The target is a transcriptional regulator from Mangrovibacter.

Target sequence: MSHQDIIQTLVEWIDEHIDQPLNIDVVAQKSGYSKWYLQRMFRGVMHQTLGDYIRQRRLAMAAEALRTTERPIFDIAMDYGYVSQQTFSRIFRRQFDRTPTDYRLQA

Starting nanobody, numbered sequentially along the chain: QVKLEESGGGLVQAGGSLRLSCAASGRTFSIFDMGWFRQTPGKERELVAAINWSGTKTHYADSVKGRFTISRDNAKSTVYLQMNSLKPEDTAVYYCAAGVSLKRPDYWGPGTQVTVSS

Predicted structure:
Amino acid sequence: MSHQDIIQTLVEWIDEHIDQPLNIDVVAQKSGYSKWYLQRMFRGVMHQTLGDYIRQRRLAMAAEALRTTERPIFDIAMDYGYVSQQTFSRIFRRQFDRTPTDYRLQA
Amino acid sequence: QVKLEESGGGLVQAGGSLRLSCAASGRTFSIFDMGWFRQTPGKERELVAAINWSGTKTHYADSVKGRFTISRDNAKSTVYLQMNSLKPEDTAVYYCAAGVSLKRPDYWGPGTQVTVSS
Repeated sequence: MSHQDIIQTLVEWIDEHIDQPLNIDVVAQKSGYSKWYLQRMFRGVMHQTLGDYIRQRRLAMAAEALRTTERPIFDIAMDYGYVSQQTFSRIFRRQFDRTPTDYRLQA
Repeated sequence: QVKLEESGGGLVQAGGSLRLSCAASGRTFSIFDMGWFRQTPGKERELVAAINWSGTKTHYADSVKGRFTISRDNAKSTVYLQMNSLKPEDTAVYYCAAGVSLKRPDYWGPGTQVTVSS
């Protein structure tokens, strides 16, 4: 099984479990590889760290929640692992060029 | 902050091929699903092909299945549409789009004209 195939399978598993507590230890245990080797394979295939990937996917899911639910922005930020709504808003604005409130309201 | 720019459009005879490219600026290209839409005058834009953020899932309109192939290269922040066996009815302005969901794309390119002559 190639590194490409291994990481592809892992990415699919991560996306299915992104709404749960995930860190490198949990992902490494699922994969059966050491943390070091897993991060090396992941960087080689995905051209980013595993941590960056998880953060990007959580940000994307938070963005989807803003447009598909009426949940308070605070609750969305907490559900996707941000330490505060202020931190979430700053990171969100950097990615989407809009505040979470503005993003939600845009038709 | 994200800009999309299409290239590769033009005039081609029926049965021919074209390859469209969409260059995205920004380090966060990999967060987005990407798609190609097309529009003829007087009609609404229609989704032609889509590819998810990781490149593992694709979707095609029935009218282009088997003829068009979407791909992405996240290291180069580029999305491609290979269009083979072109027909006059494929004539349209083709737009690249990016979004967390393609139901409401977050960004659009300016479009590139594809014209297929008989």

All structures and outcomes here were computed by a predictive model rather than measured, so real binding may differ.

The first variant, I31R/S54D/R104K, was far inferior to the start by the score and could not be placed reliably on the target. In CDR1, the binder's Ile31 had rested against the target's Leu59, Ala60, Gln95 and Phe96. A charged arginine probably suits that largely nonpolar patch poorly, though the other edits may share the blame.

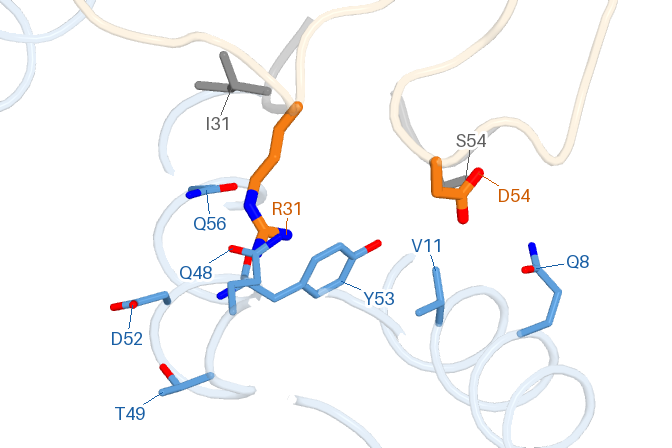
I31R and S54D laid onto the earlier pose near target Gln8, Val11 and Gln56, with old side chains gray, new ones orange and target residues blue. Here and below, any dashes link polar atoms that lie close in one sampled model; a bond that most other predictions lack is treated as absent in the text.

T28L/D106T scored as inferior to the start. The binder's Leu28 gained packing against target Gln56 and Gln95. In CDR3, however, Asp106 had formed salt bridges to target Arg67 and Arg98 and a hydrogen bond to Tyr103, and neutral threonine only grazed them. That loss probably outweighed the gain.

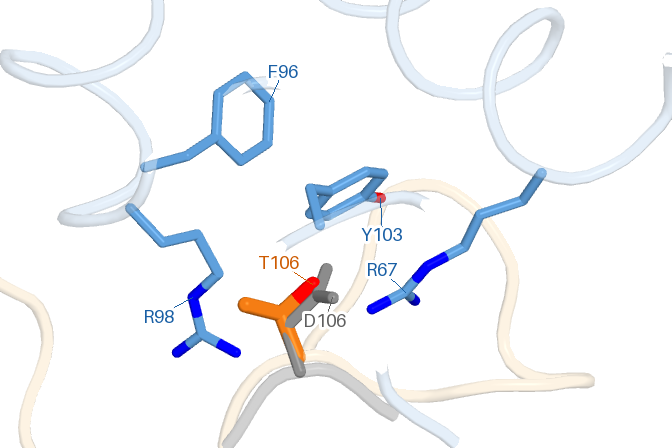
D106T with target Arg67, Arg98 and Tyr103.

With I31T/S54H/R104E, the score was again inferior. The binder's Glu104 turned a like-charge encounter with target Arg67 into a salt bridge, and His54 reached target Val11 and Glu12. But the smaller, polar Thr31 left the target's Leu59, Ala60 and Phe96, plausibly the costlier change.

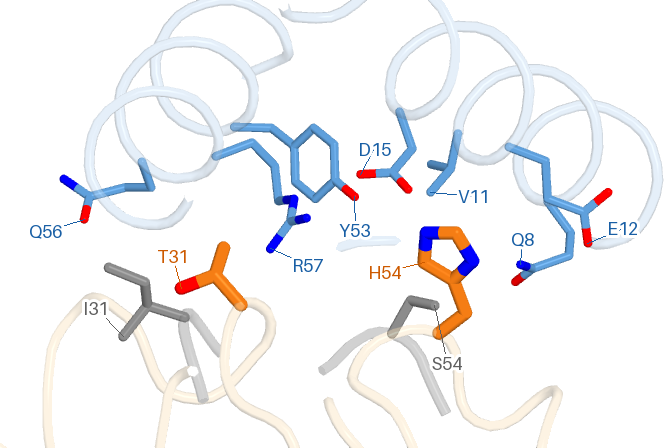
I31T and S54H with target Val11, Glu12, Tyr53 and Gln56.

F32V/V100Y came out far inferior, with no dependable binding geometry. The binder's Phe32 and Val100 had both leaned on target Phe96, with Val100 also meeting Ala60 and Ala63. Shrinking one may have left a gap, while enlarging the other may have crowded the helix.

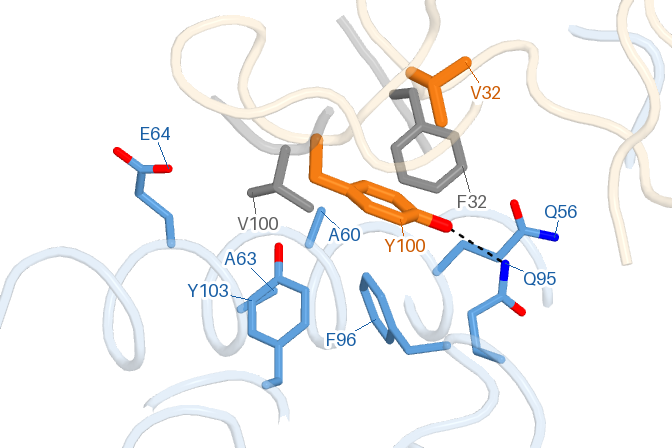
V100Y and F32V with target Ala60, Ala63 and Phe96.

The score put S30F/I31F/F32E far below the start, and its placement was uncertain. Phenylalanine cannot make the hydrogen bond from the binder's Ser30 to target Gln56. The edits also added bulk at 31 and a charge where Phe32 had met target Phe96, any of which could have disrupted CDR1.

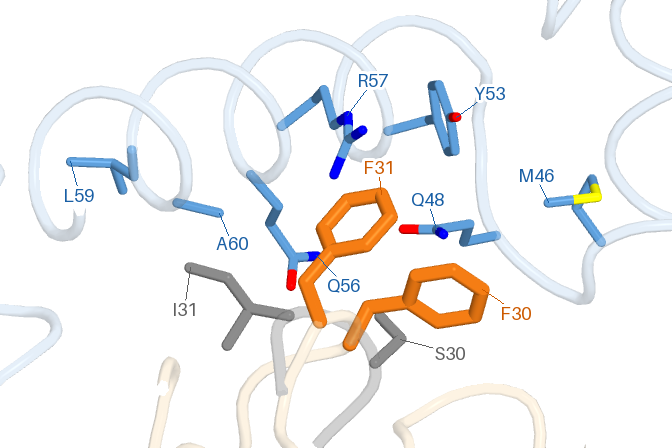
I31F and S30F with target Gln56, Leu59 and Ala60.

W53Y/V100S/Y107H was far inferior too, yielding no convincing complex. In CDR2, Trp53 had lain against target Asp15 and Arg57 and hydrogen-bonded to target Tyr53, while the binder's Tyr107 had bonded to target Asp97. Two smaller rings and a polar serine in place of Val100 may have given up too much fit.

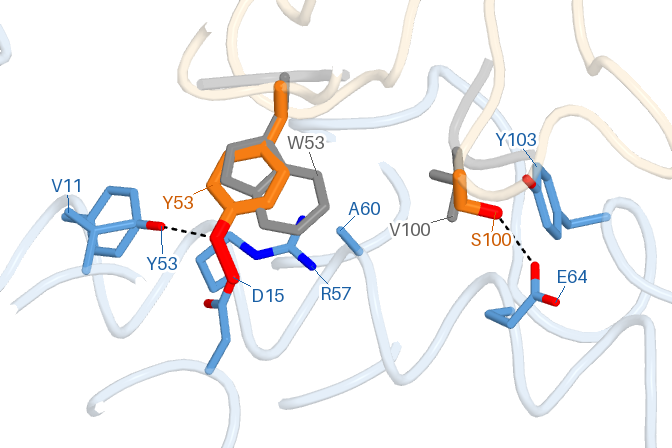
W53Y and V100S with target Asp15, Tyr53, Arg57 and Ala60.

For F32A/R104S/D106E, the result was far inferior by the score, and the binder's position was unresolved. Alanine removed the ring that had touched target Phe96. Glutamate kept the charge at binder position 106, but its extra length may have misaligned it with target Arg67 and Arg98.

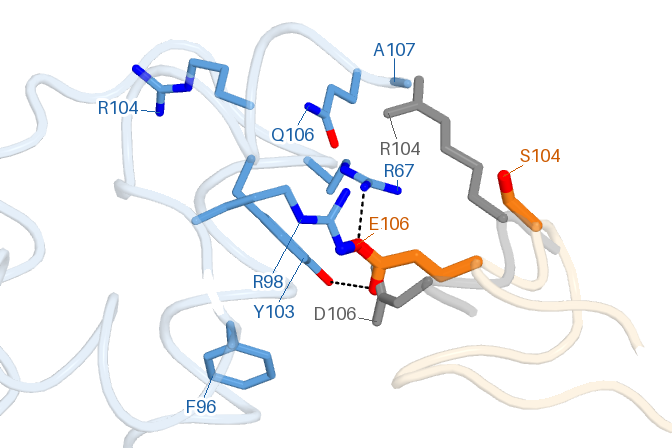
D106E and R104S with target Arg67, Arg98 and Tyr103.

F32Y/R104I proved superior by the score and became the running best. The binder's Tyr32 kept a ring against target Phe96 and added a hydrogen bond to Gln95. Ile104 packed against target Arg67 and Ala107, removing the positive charge that had sat beside Arg67. Either edit could have helped.

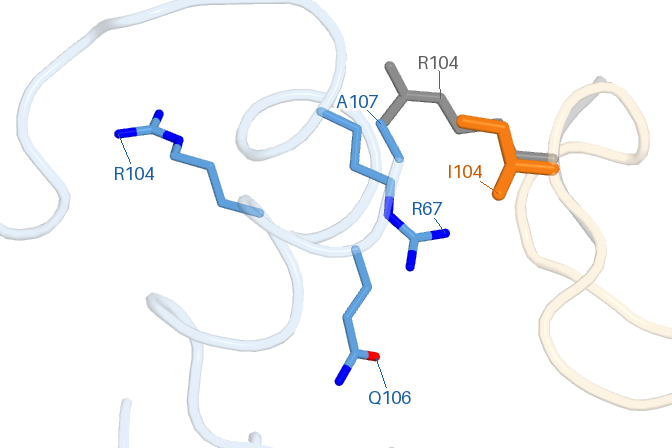
R104I with target Arg67 and Ala107.

T28S/I31L/K103R was superior to that design and replaced it. The binder's Ser28 hydrogen-bonded to target Gln56, where threonine had bonded to Gln95. Leu31 stayed in the nonpolar patch, trading contact with target Leu59 for Phe96 and losing a backbone bond to Arg57. Arg103 in CDR3 only brushed the target, so a better-seated CDR1 is a plausible explanation.

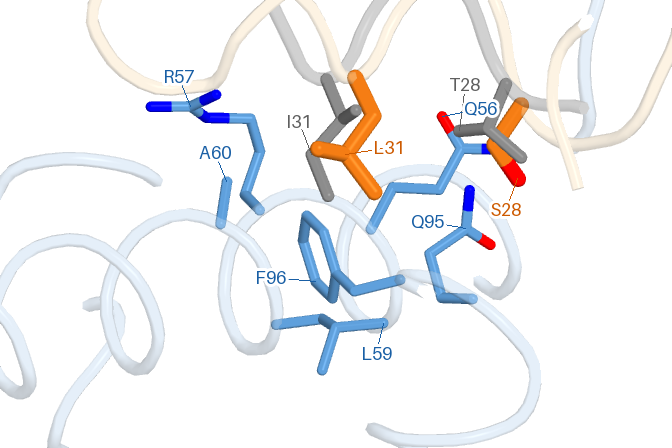
I31L and T28S with target Gln56, Ala60, Gln95 and Phe96.

Against this running best, S28T/V100L/R103K scored as far inferior and had no trustworthy placement. Two edits merely restored residues from earlier well-placed designs, which casts suspicion on the binder's Leu100. Valine had fitted against target Ala60, Ala63, Glu64 and Phe96, where even one extra carbon may be too much.

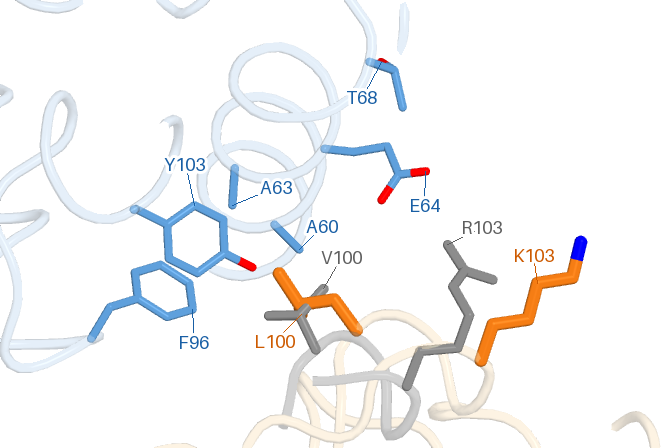
V100L and R103K with target Ala60, Ala63, Glu64 and Phe96.

S30Y/D106G also failed to settle on the target, with a far inferior score. The binder's small Ser30 had hydrogen-bonded to target Gln48 and Gln56, a geometry tyrosine is unlikely to reproduce. Glycine removed the carboxylate that had engaged target Arg67 and Tyr103, and may also have loosened CDR3.

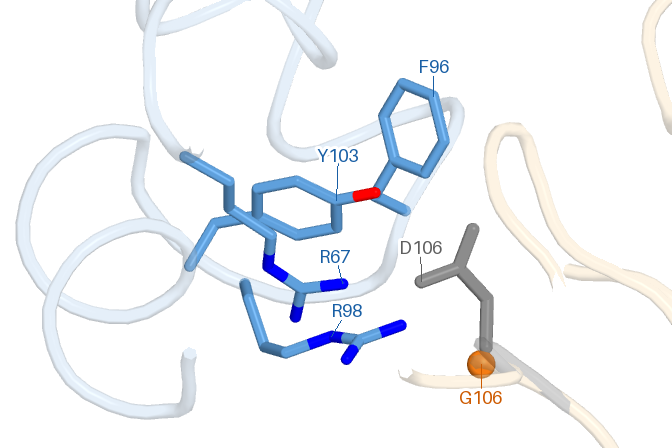
D106G laid onto the earlier pose beside target Arg67, Arg98 and Tyr103.

D33T/S54T earned a superior score and was carried forward. Binder position 33 made no lasting target contact before or after, and Thr54 only skimmed target Val11, Met46 and Tyr53. Nearby in CDR2, Trp53 gained a hydrogen bond to target Tyr53 and Thr56 touched Gln8, so the benefit may have been indirect.

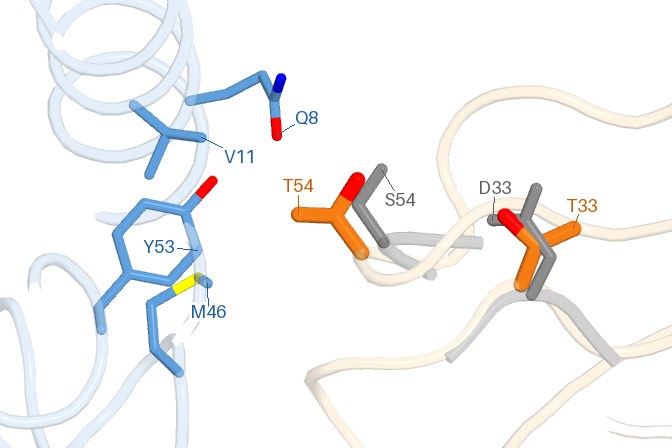
S54T and D33T with target Val11, Met46 and Tyr53.

L31I/Y32F/I104R was inferior to the running best. The binder's Ile31 touched the same residues as leucine, but Phe32 lacked the hydroxyl for bonding to target Gln95. Arg104 made extra contacts while putting a positive charge beside target Arg67 again. The lost bond and the repulsion probably counted for more than those additions.

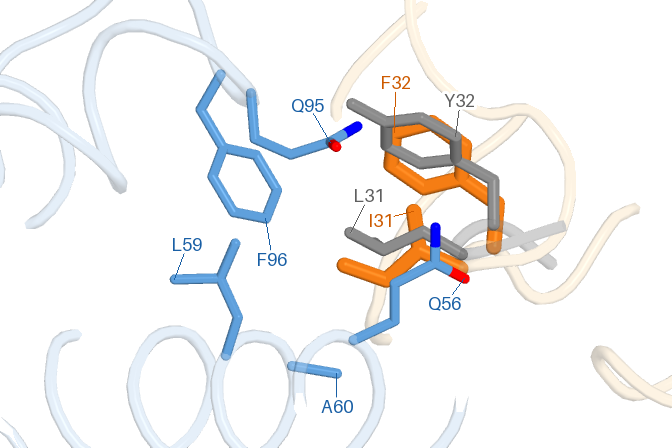
L31I and Y32F with target Leu59, Ala60, Gln95 and Phe96.

By the score, R27M/L31I was far inferior. Despite their like charges, the binder's Arg27 had packed against target Arg94, and its backbone had bonded to Gln95, whereas methionine held no contact. Ile31 gained a backbone bond to target Arg57 but lost Leu59, Ala60 and Gln95, suggesting that CDR1 had slipped.

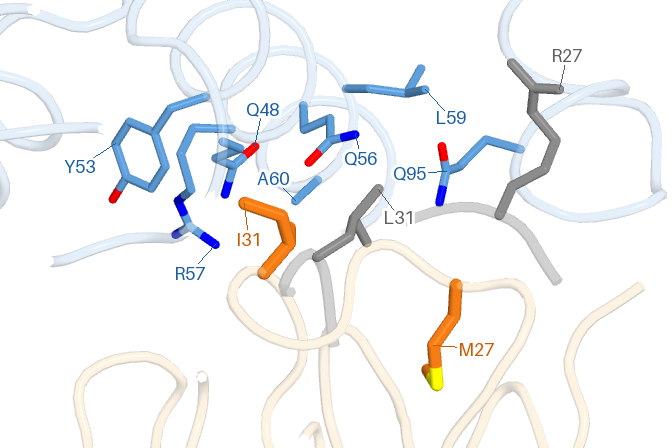
L31I and R27M with target Gln56, Arg57, Leu59 and Gln95.

S28D/T56F/L102M was superior and took over as the running best. The binder's Asp28 gave up a bond to target Gln95 but kept the one to Gln56 and added a salt bridge to Arg55. The larger Phe56 extended CDR2's packing from target Gln8 to the nonpolar Met46. Position 102 stayed off the interface, making the other two edits the likelier contributors.

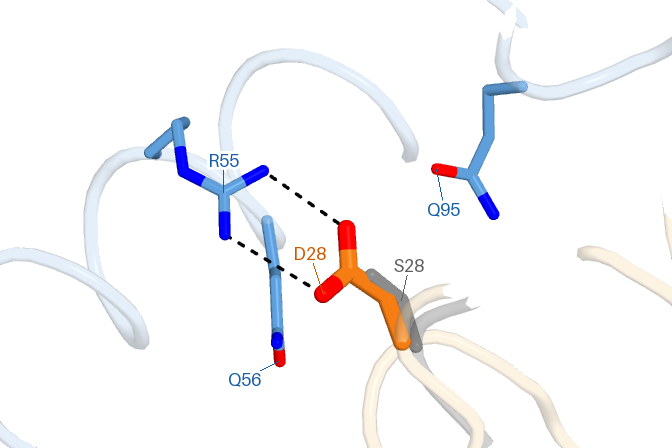
S28D with target Arg55, Gln56 and Gln95.

L31I/Y32F/F56T scored as far inferior to it. The binder's Ile31 lost target Leu59 and Ala60, Phe32 gave up both hydrogen bonds to Gln95 and most contact with Phe96, and Thr56 no longer reached Met46. A new salt bridge from binder Arg27 to target Asp97 apparently could not compensate.

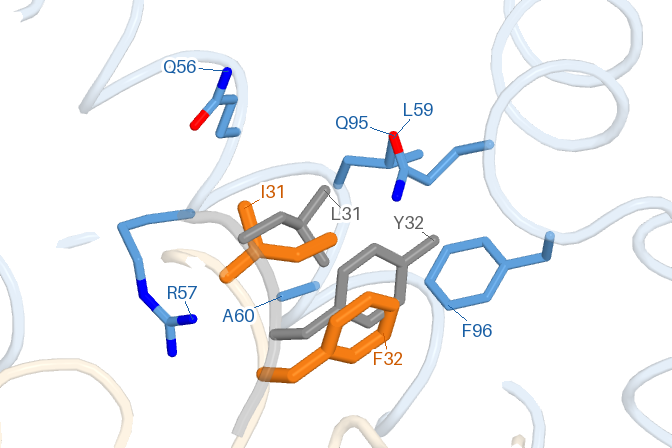
L31I and Y32F with target Leu59, Ala60, Gln95 and Phe96.

Y32N/I104F/Y107L gave a far inferior score and no reliable arrangement on the target. The binder's Tyr32 had engaged target Gln95 and Phe96, and Tyr107 had hydrogen-bonded to their backbone and to Asp97. Asparagine lacks tyrosine's reach and leucine its hydroxyl, while phenylalanine may have been too bulky beside target Arg67.

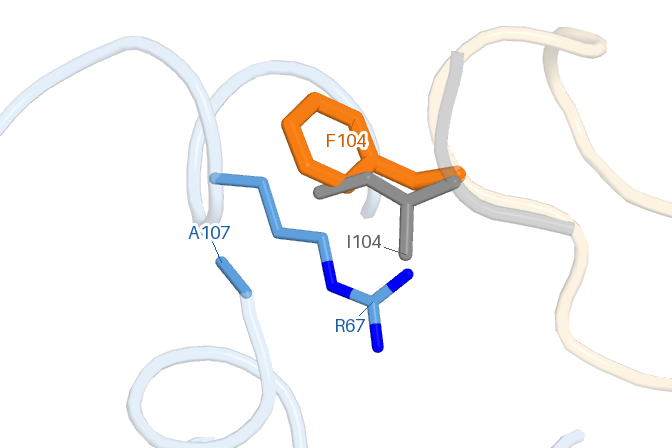
I104F laid onto the earlier pose beside target Arg67 and Ala107.

The overall best was therefore the S28D/T56F/L102M variant, far superior to the start by the score and with a confidently predicted interface. In total it carried T28D/I31L/F32Y/D33T/S54T/T56F/L102M/K103R/R104I.

Final sequence: QVKLEESGGGLVQAGGSLRLSCAASGRDFSLYTMGWFRQTPGKERELVAAINWTGFKTHYADSVKGRFTISRDNAKSTVYLQMNSLKPEDTAVYYCAAGVSMRIPDYWGPGTQVTVSS

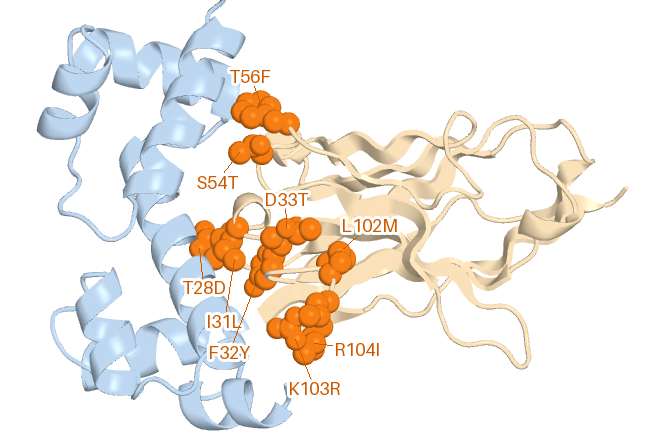
The final complex, with the target pale blue, the binder pale orange and side chains that differ from the start as orange spheres.

No edit was tested alone, so individual preferences remain inferences. The predictions favored closely fitting nonpolar side chains on the target's Leu59, Ala60 and Phe96 patch, namely leucine at binder position 31 and valine at 100. Around it, they favored tyrosines at binder positions 32 and 107 to hydrogen-bond with the target's Gln95 to Asp97 stretch, along with the original Arg27 and Ser30. The target's Arg55 and Arg67 were best met by aspartates at binder positions 28 and 106, with neutral isoleucine at 104. In CDR2, the favored set was Trp53, Thr54 and Phe56, covering target Gln8, Met46, Tyr53 and Arg57.

The changes the predictions argued against were bulky rings at binder position 30, polar or aromatic residues at 31, loss of the ring or hydroxyl at 32, a positive charge at 104, and any of the tested replacements for Val100 or Asp106.